Tuning a minibinder against a head-tail adaptor protein

The target is a head-tail adaptor protein from Acidobacteriota, or possibly one domain of it.

Target sequence: MSEAKRKEREAEAEETRTIAGRRFRRQGGGAWVDTAYQPAQATVNVRRGSEQFRALVADTPELRSIANAFSGEVIVVWQGRAYRIR

The starting minibinder has 68 residues: QEVDFDFDFDPSEMSEEEARAQFELFLRLLTRIRRNGIPLSPERRRELRRVYEEFKRAMREFRRRRNQ

In silico complex, binder last:
Amino acid sequence: MSEAKRKEREAEAEETRTIAGRRFRRQGGGAWVDTAYQPAQATVNVRRGSEQFRALVADTPELRSIANAFSGEVIVVWQGRAYRIR
Amino acid sequence: QEVDFDFDFDPSEMSEEEARAQFELFLRLLTRIRRNGIPLSPERRRELRRVYEEFKRAMREFRRRRNQ
């Protein structure tokens, strides 16, 4: 009982956060990566402050919340697409 | 005051999945510009047209490769 619970706590001691229904884990280098992201999955790269970013979040308040919750690079999986917001 | 576009990408180095996803976002950007009446200099209009043509060329090339 206690060992299984301790291992669960040790795994959760890895920095993770849940924002707008998506779970993120902090990677080396400081980026936050959606736990659903698969390394072979292509990303759409979008810089904060660009018109592409404004277009992306215009109809998607969840992605705006996620981008605002993290100050650096974040990879989020949304509706089958992986977005790298930097 | 100037609109900020981030076109730091090269379709020839993208997978088809990457290029298609980036093109979809580009098309959403164009729709937003038209809908919101965002003013564009002639230079910015030419830049958007050039990027659009680059994506169209890349999509044609991916289709050609699939048909081989």

The target site centers on a helix carrying Glu51, Gln52, Arg54, Ala55 and Leu56. Strands contribute Val44 through Arg47, Arg81 and Arg86, while loops add residues such as Ala42, Ser50 and Asp59. None of these binders has been made or tested, so every structure and outcome is a computed prediction.

1. Binder loop residue Phe5 rests against target Glu51. Should F5L be a priority to make? Not particularly: predicted binding is about the same, and the starting design remains the current lead. Leucine only grazes target Arg47, Glu51 and Gln52, but may preserve enough hydrophobic bulk to stand in for the ring.

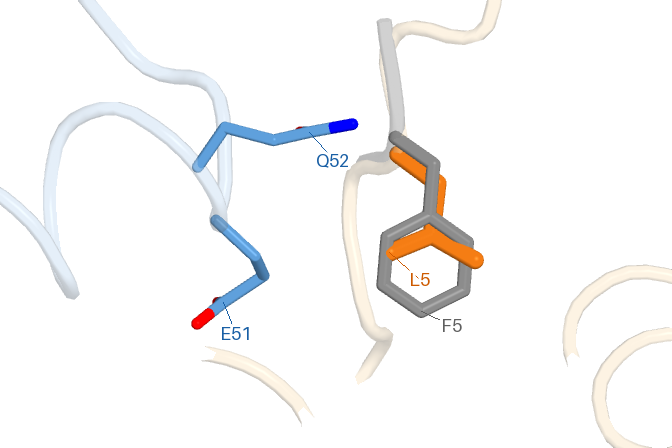
F5L near target Glu51 and Gln52, with the old side chain in gray, the new one in orange and target residues in blue. In every panel, a dashed line is a polar contact in that particular model; a bond that most other predictions lack is treated as absent in the text.

2. Binder loop residue Asp6 forms a salt bridge with target Arg47 and a backbone hydrogen bond to Gln52. Would D6S hurt binding? Yes, it is predicted to. Serine only brushes Gln52, and binder Asp4 also loses its salt bridge to Arg47. A short, neutral side chain probably holds this loop against the target less well.

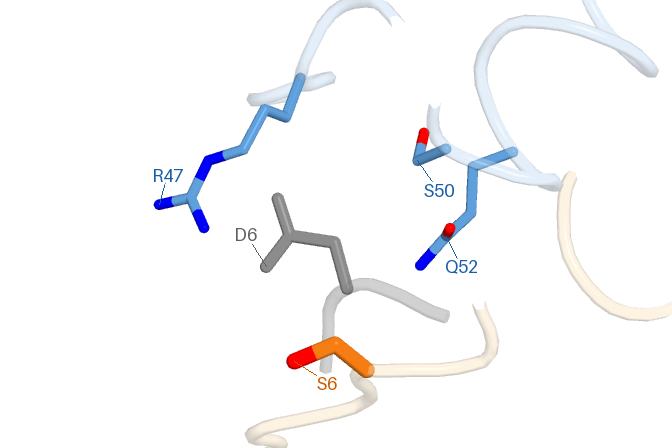
D6S beside target Arg47, Ser50 and Gln52.

3. Arg32, in the binder's first helix, lies against target Arg54 and Ala55. How would binding shift with R32A? It is expected to weaken. Alanine makes no lasting target contact, probably because it is too short to reach the target helix.

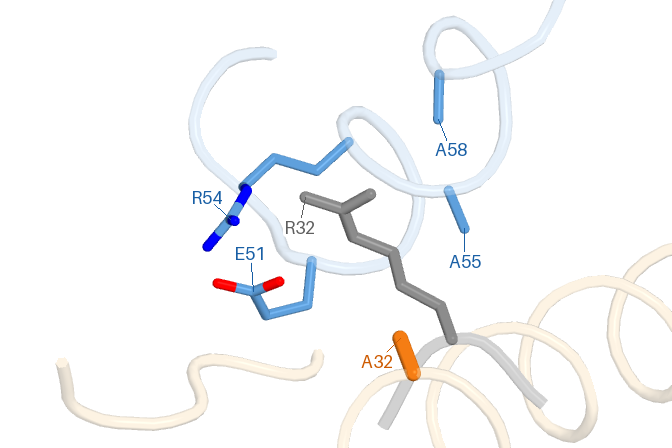
R32A with target Glu51, Arg54, Ala55 and Ala58.

4. Is binding gained or reduced when R32H replaces that same arginine beside target Arg54 and Ala55? Gained, by a large predicted margin, and this candidate becomes the current lead. Histidine keeps both contacts and adds packing and a hydrogen bond with target Glu51. Binder Arg35 also gains a salt bridge to target Asp59, and binder Ile38 settles against Glu51. The compact ring likely fills the space without putting a full positive charge beside Arg54.

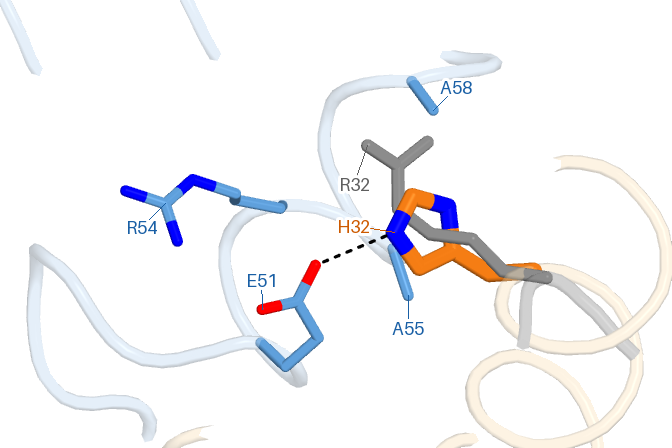
R32H with target Glu51, Arg54, Ala55 and Ala58.

5. Leu29, also in the binder's first helix, nestles against target Glu51, Gln52 and Ala55. Is L29P likely to strengthen binding? No, modelled binding is far weaker. Proline touches the same residues, but binder His32 loses its hold on Glu51. Proline cannot donate a backbone hydrogen bond, so it probably distorts the helix that positions His32.

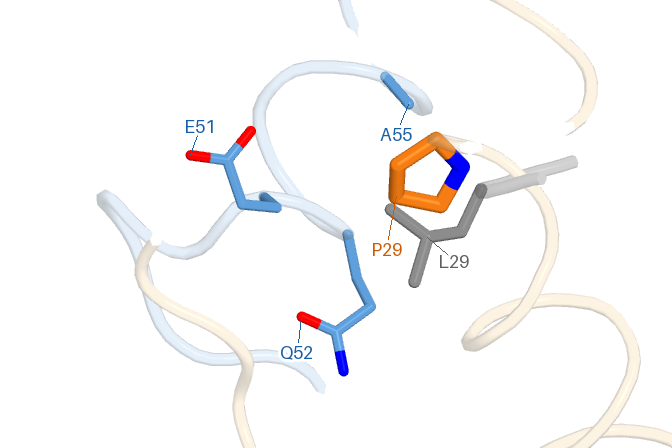
L29P facing target Glu51, Gln52 and Ala55.

6. Binder loop residue Ile38 leans on target Glu51. Does I38E deserve priority? No, predicted binding falls sharply. Glutamate finds no stable partner on the target, and binder His32 loses its contacts with target Glu51 and Arg54. Repulsion between the new acid and Glu51 is a plausible cause.

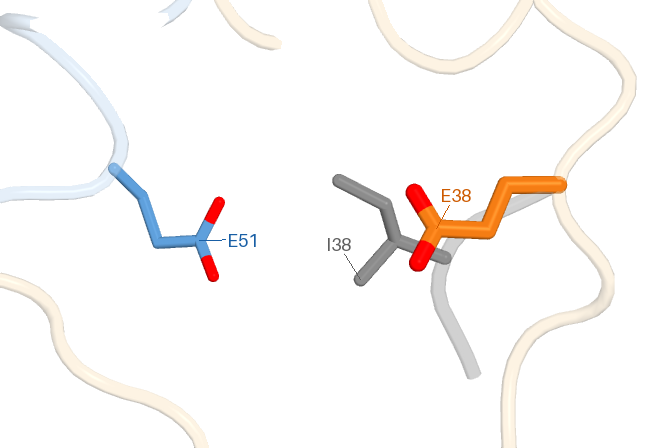
I38E with target Glu51.

7. Binder loop residue Phe7 sits against target Gln52. Would F7R hurt how the binder sticks? Yes, the predicted loss is large. Arginine keeps no steady contact with the target, suggesting that a flexible, charged chain cannot replace the ring's hydrophobic packing.

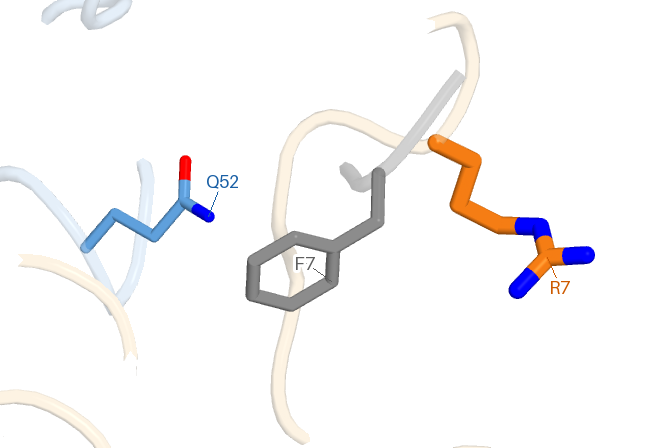
F7R with target Gln52.

8. How would binding shift if F7L replaced that ring beside target Gln52 instead? It is predicted to stay about level, so the current lead keeps Phe7. Leucine only skims Gln52, while binder Asp4 and Phe5 gain contacts with target Ser50 and Glu51, respectively. Those gains may offset the smaller side chain.

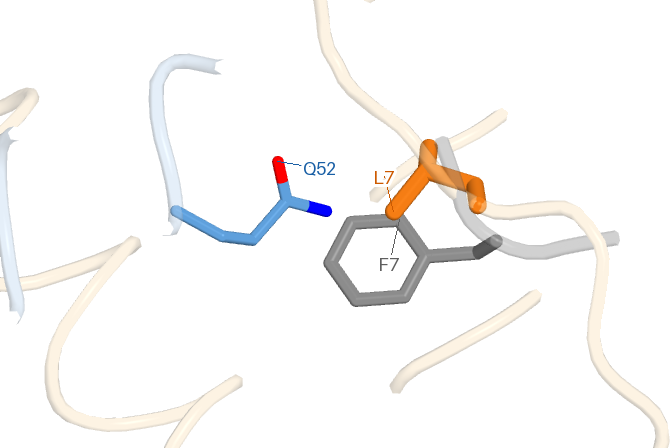
F7L with target Gln52.

9. In the current lead, binder Asp6 holds target Gln52 through a backbone hydrogen bond. Is binding gained or reduced with D6Q? Neither, by the prediction, and Asp6 stays. Glutamine keeps that bond, lies against target Val46 and Arg47, and hydrogen bonds to target Ser50 and the backbone of Asn45 and Arg47. Binder Phe7 loses its packing on Gln52, however, which may cancel the benefit.

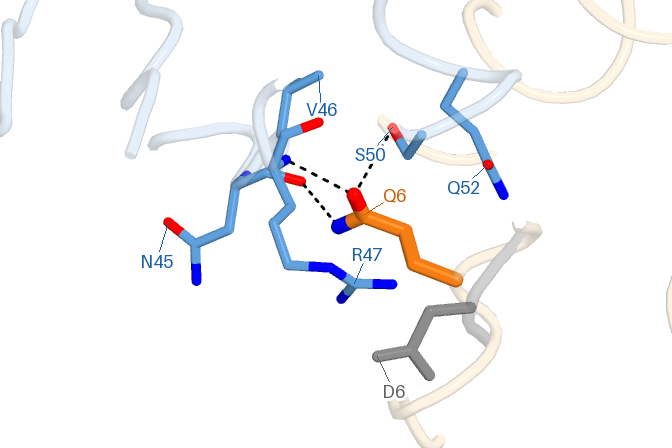
D6Q among target Asn45, Val46, Arg47, Ser50 and Gln52.

10. Glu18, early in the binder's first helix, touches target Ala42. Is E18I likely to strengthen binding? No, it is predicted to weaken it. Isoleucine still touches Ala42, but binder Leu25 loses contact with target Val44. The branched side chain may subtly change how the helix sits.

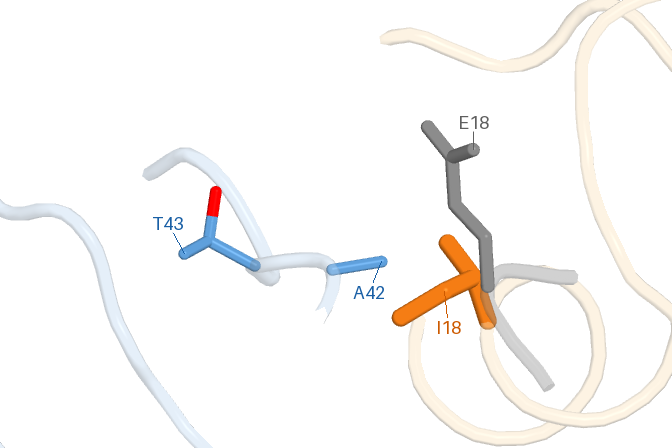
E18I near target Ala42 and Thr43.

11. Binder Phe5 rests on target Gln52 in the current lead. Is F5H worth prioritizing? No, computed binding falls. Histidine makes no lasting target contact, binder Val3 leaves target Glu51, and binder Asp4 loses its bonds to target Arg47 and Glu51. A more polar ring seems less able to keep this loop seated.

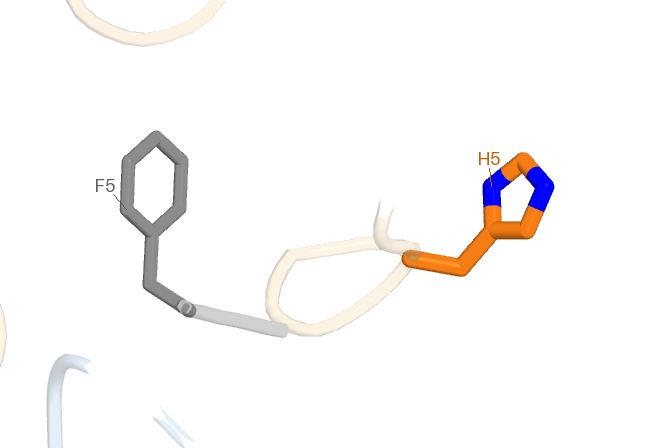
F5H, with the old binder laid onto the new pose and no target residue close enough to draw.

12. Binder Leu29 fits against target Glu51, Gln52 and Ala55. Would L29K hurt binding? Yes, severely, according to the prediction. Lysine forms a salt bridge with Glu51, but gives up Gln52 and Ala55. The binder shifts on the target, and its His32 lets go of Glu51. The new charge pair apparently cannot pay for the lost hydrophobic fit.

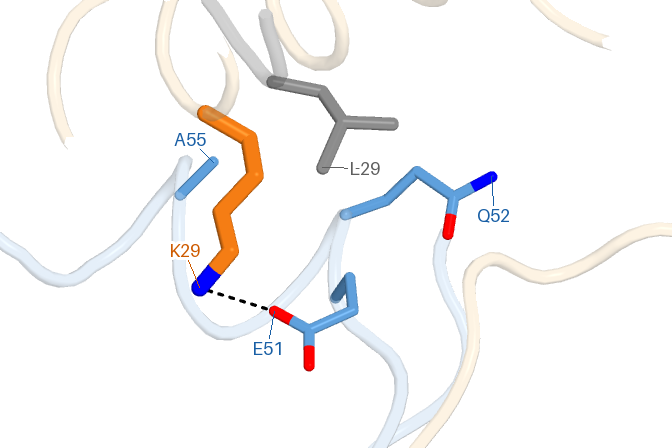
L29K facing target Glu51, Gln52 and Ala55.

13. Arg28, in the binder's first helix, only brushes target Ala55, Leu56, Thr60 and Tyr83. How would binding shift with R28I? It is expected to strengthen, and the substitution joins R32H in the current lead. Isoleucine sits against Ala55, while target Glu51 regains contact with binder Phe5 and loses it with binder Ile38. A compact hydrophobic side chain probably suits Ala55 better than a long, charged one.

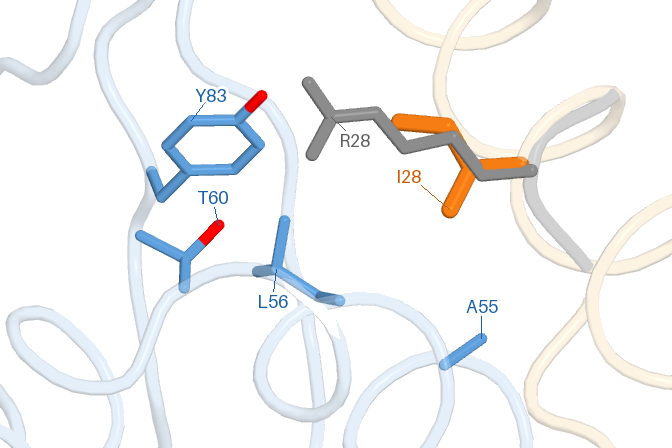
R28I with target Ala55, Leu56, Thr60 and Tyr83.

14. Binder Phe7 now only grazes target Gln52. Is binding gained or reduced with F7L in this setting? Reduced, the prediction says. Leucine grazes Gln52 too, and binder Ile38 returns to target Glu51, so the contacts don't explain the loss. A substitution that is neutral in one design can be costly in a close relative.

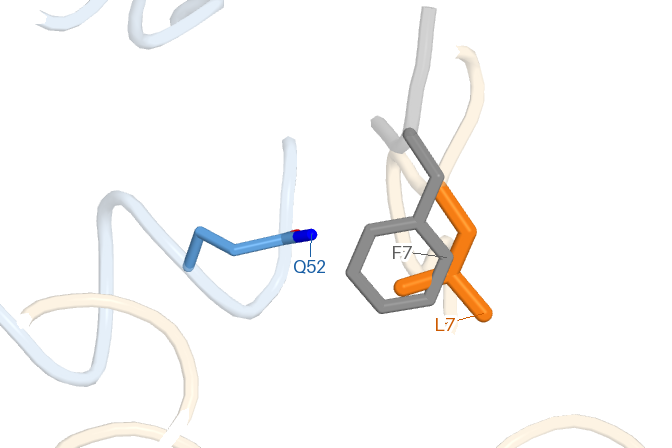
F7L in the binder carrying R32H/R28I, with target Gln52.

15. Binder Phe5 is back against target Glu51. Is F5Q likely to strengthen binding? No, it is predicted to weaken it greatly. Glutamine holds no steady target contact, and binder Val3 and Asp4 lose their grip as they do with F5H. Since leucine is tolerated in the starting design, hydrophobic character is probably what this position needs.

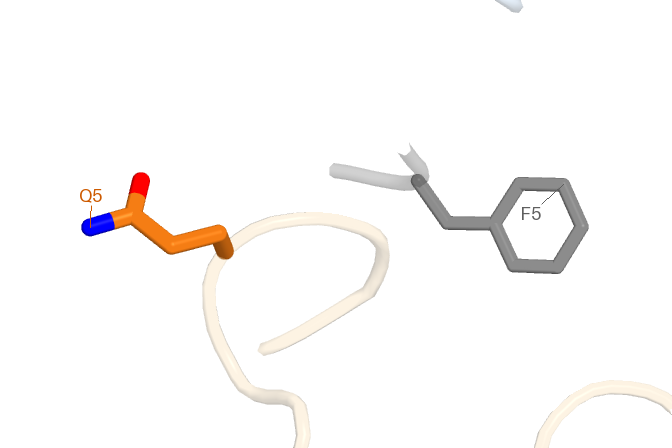
F5Q, with the old binder laid onto the new pose and no target residue near enough to show.

16. Ala21, in the binder's first helix, lies against target Arg81. Should A21G be a priority to make? Yes, predicted binding rises, and this candidate becomes the current lead. Glycine only lightly touches target Val44 and Arg81. Removing the methyl group may let the helix settle better, though the contacts alone don't explain the gain.

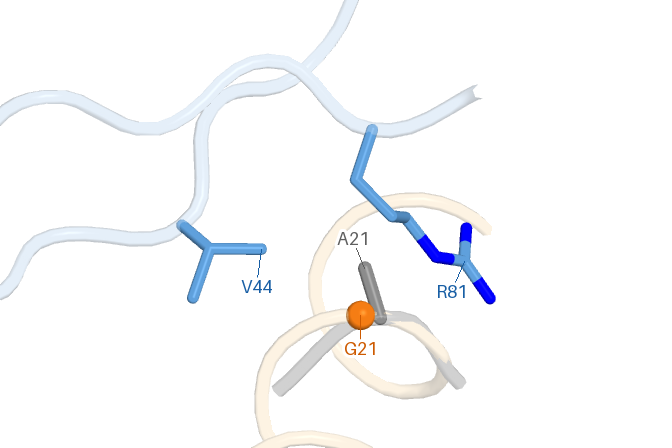
A21G near target Val44 and Arg81.

The best design overall carries A21G/R28I/R32H. It is predicted to bind far better than the start, and its interface is modelled with confidence.

Final sequence: QEVDFDFDFDPSEMSEEEARGQFELFLILLTHIRRNGIPLSPERRRELRRVYEEFKRAMREFRRRRNQ

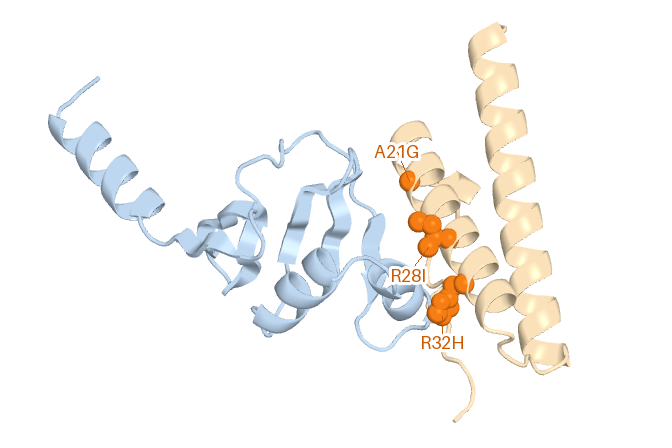
The final complex, with the target in pale blue, the binder in pale orange and the side chains that differ from the start as orange spheres.

What does this target want from a binder? The predictions favor a helix that fits closely against the target's own. Hydrophobic binder residues form its center: Leu25 meets target Val44, Val46, Gln52 and Leu56, Ile28 meets Ala55, and Leu29 meets Glu51, Gln52 and Ala55. Histidine is favored at binder position 32, where it hydrogen bonds to target Glu51, and glycine at position 21. Salt bridges flank this center, from binder Glu24 to target Arg81 and from binder Arg35 to target Asp59.

In the binder's opening loop, the predictions favor acidic Asp4 near target Arg47, aspartate or glutamine at position 6, and hydrophobic residues at positions 5 and 7, with phenylalanine the safest choice. They argue against polar or charged replacements for those rings, shrinking binder position 6 to serine or 32 to alanine, isoleucine at 18, proline or lysine at 29, and glutamate at 38. An added hydrogen bond or salt bridge is no guarantee of stronger predicted binding when nearby packing is lost.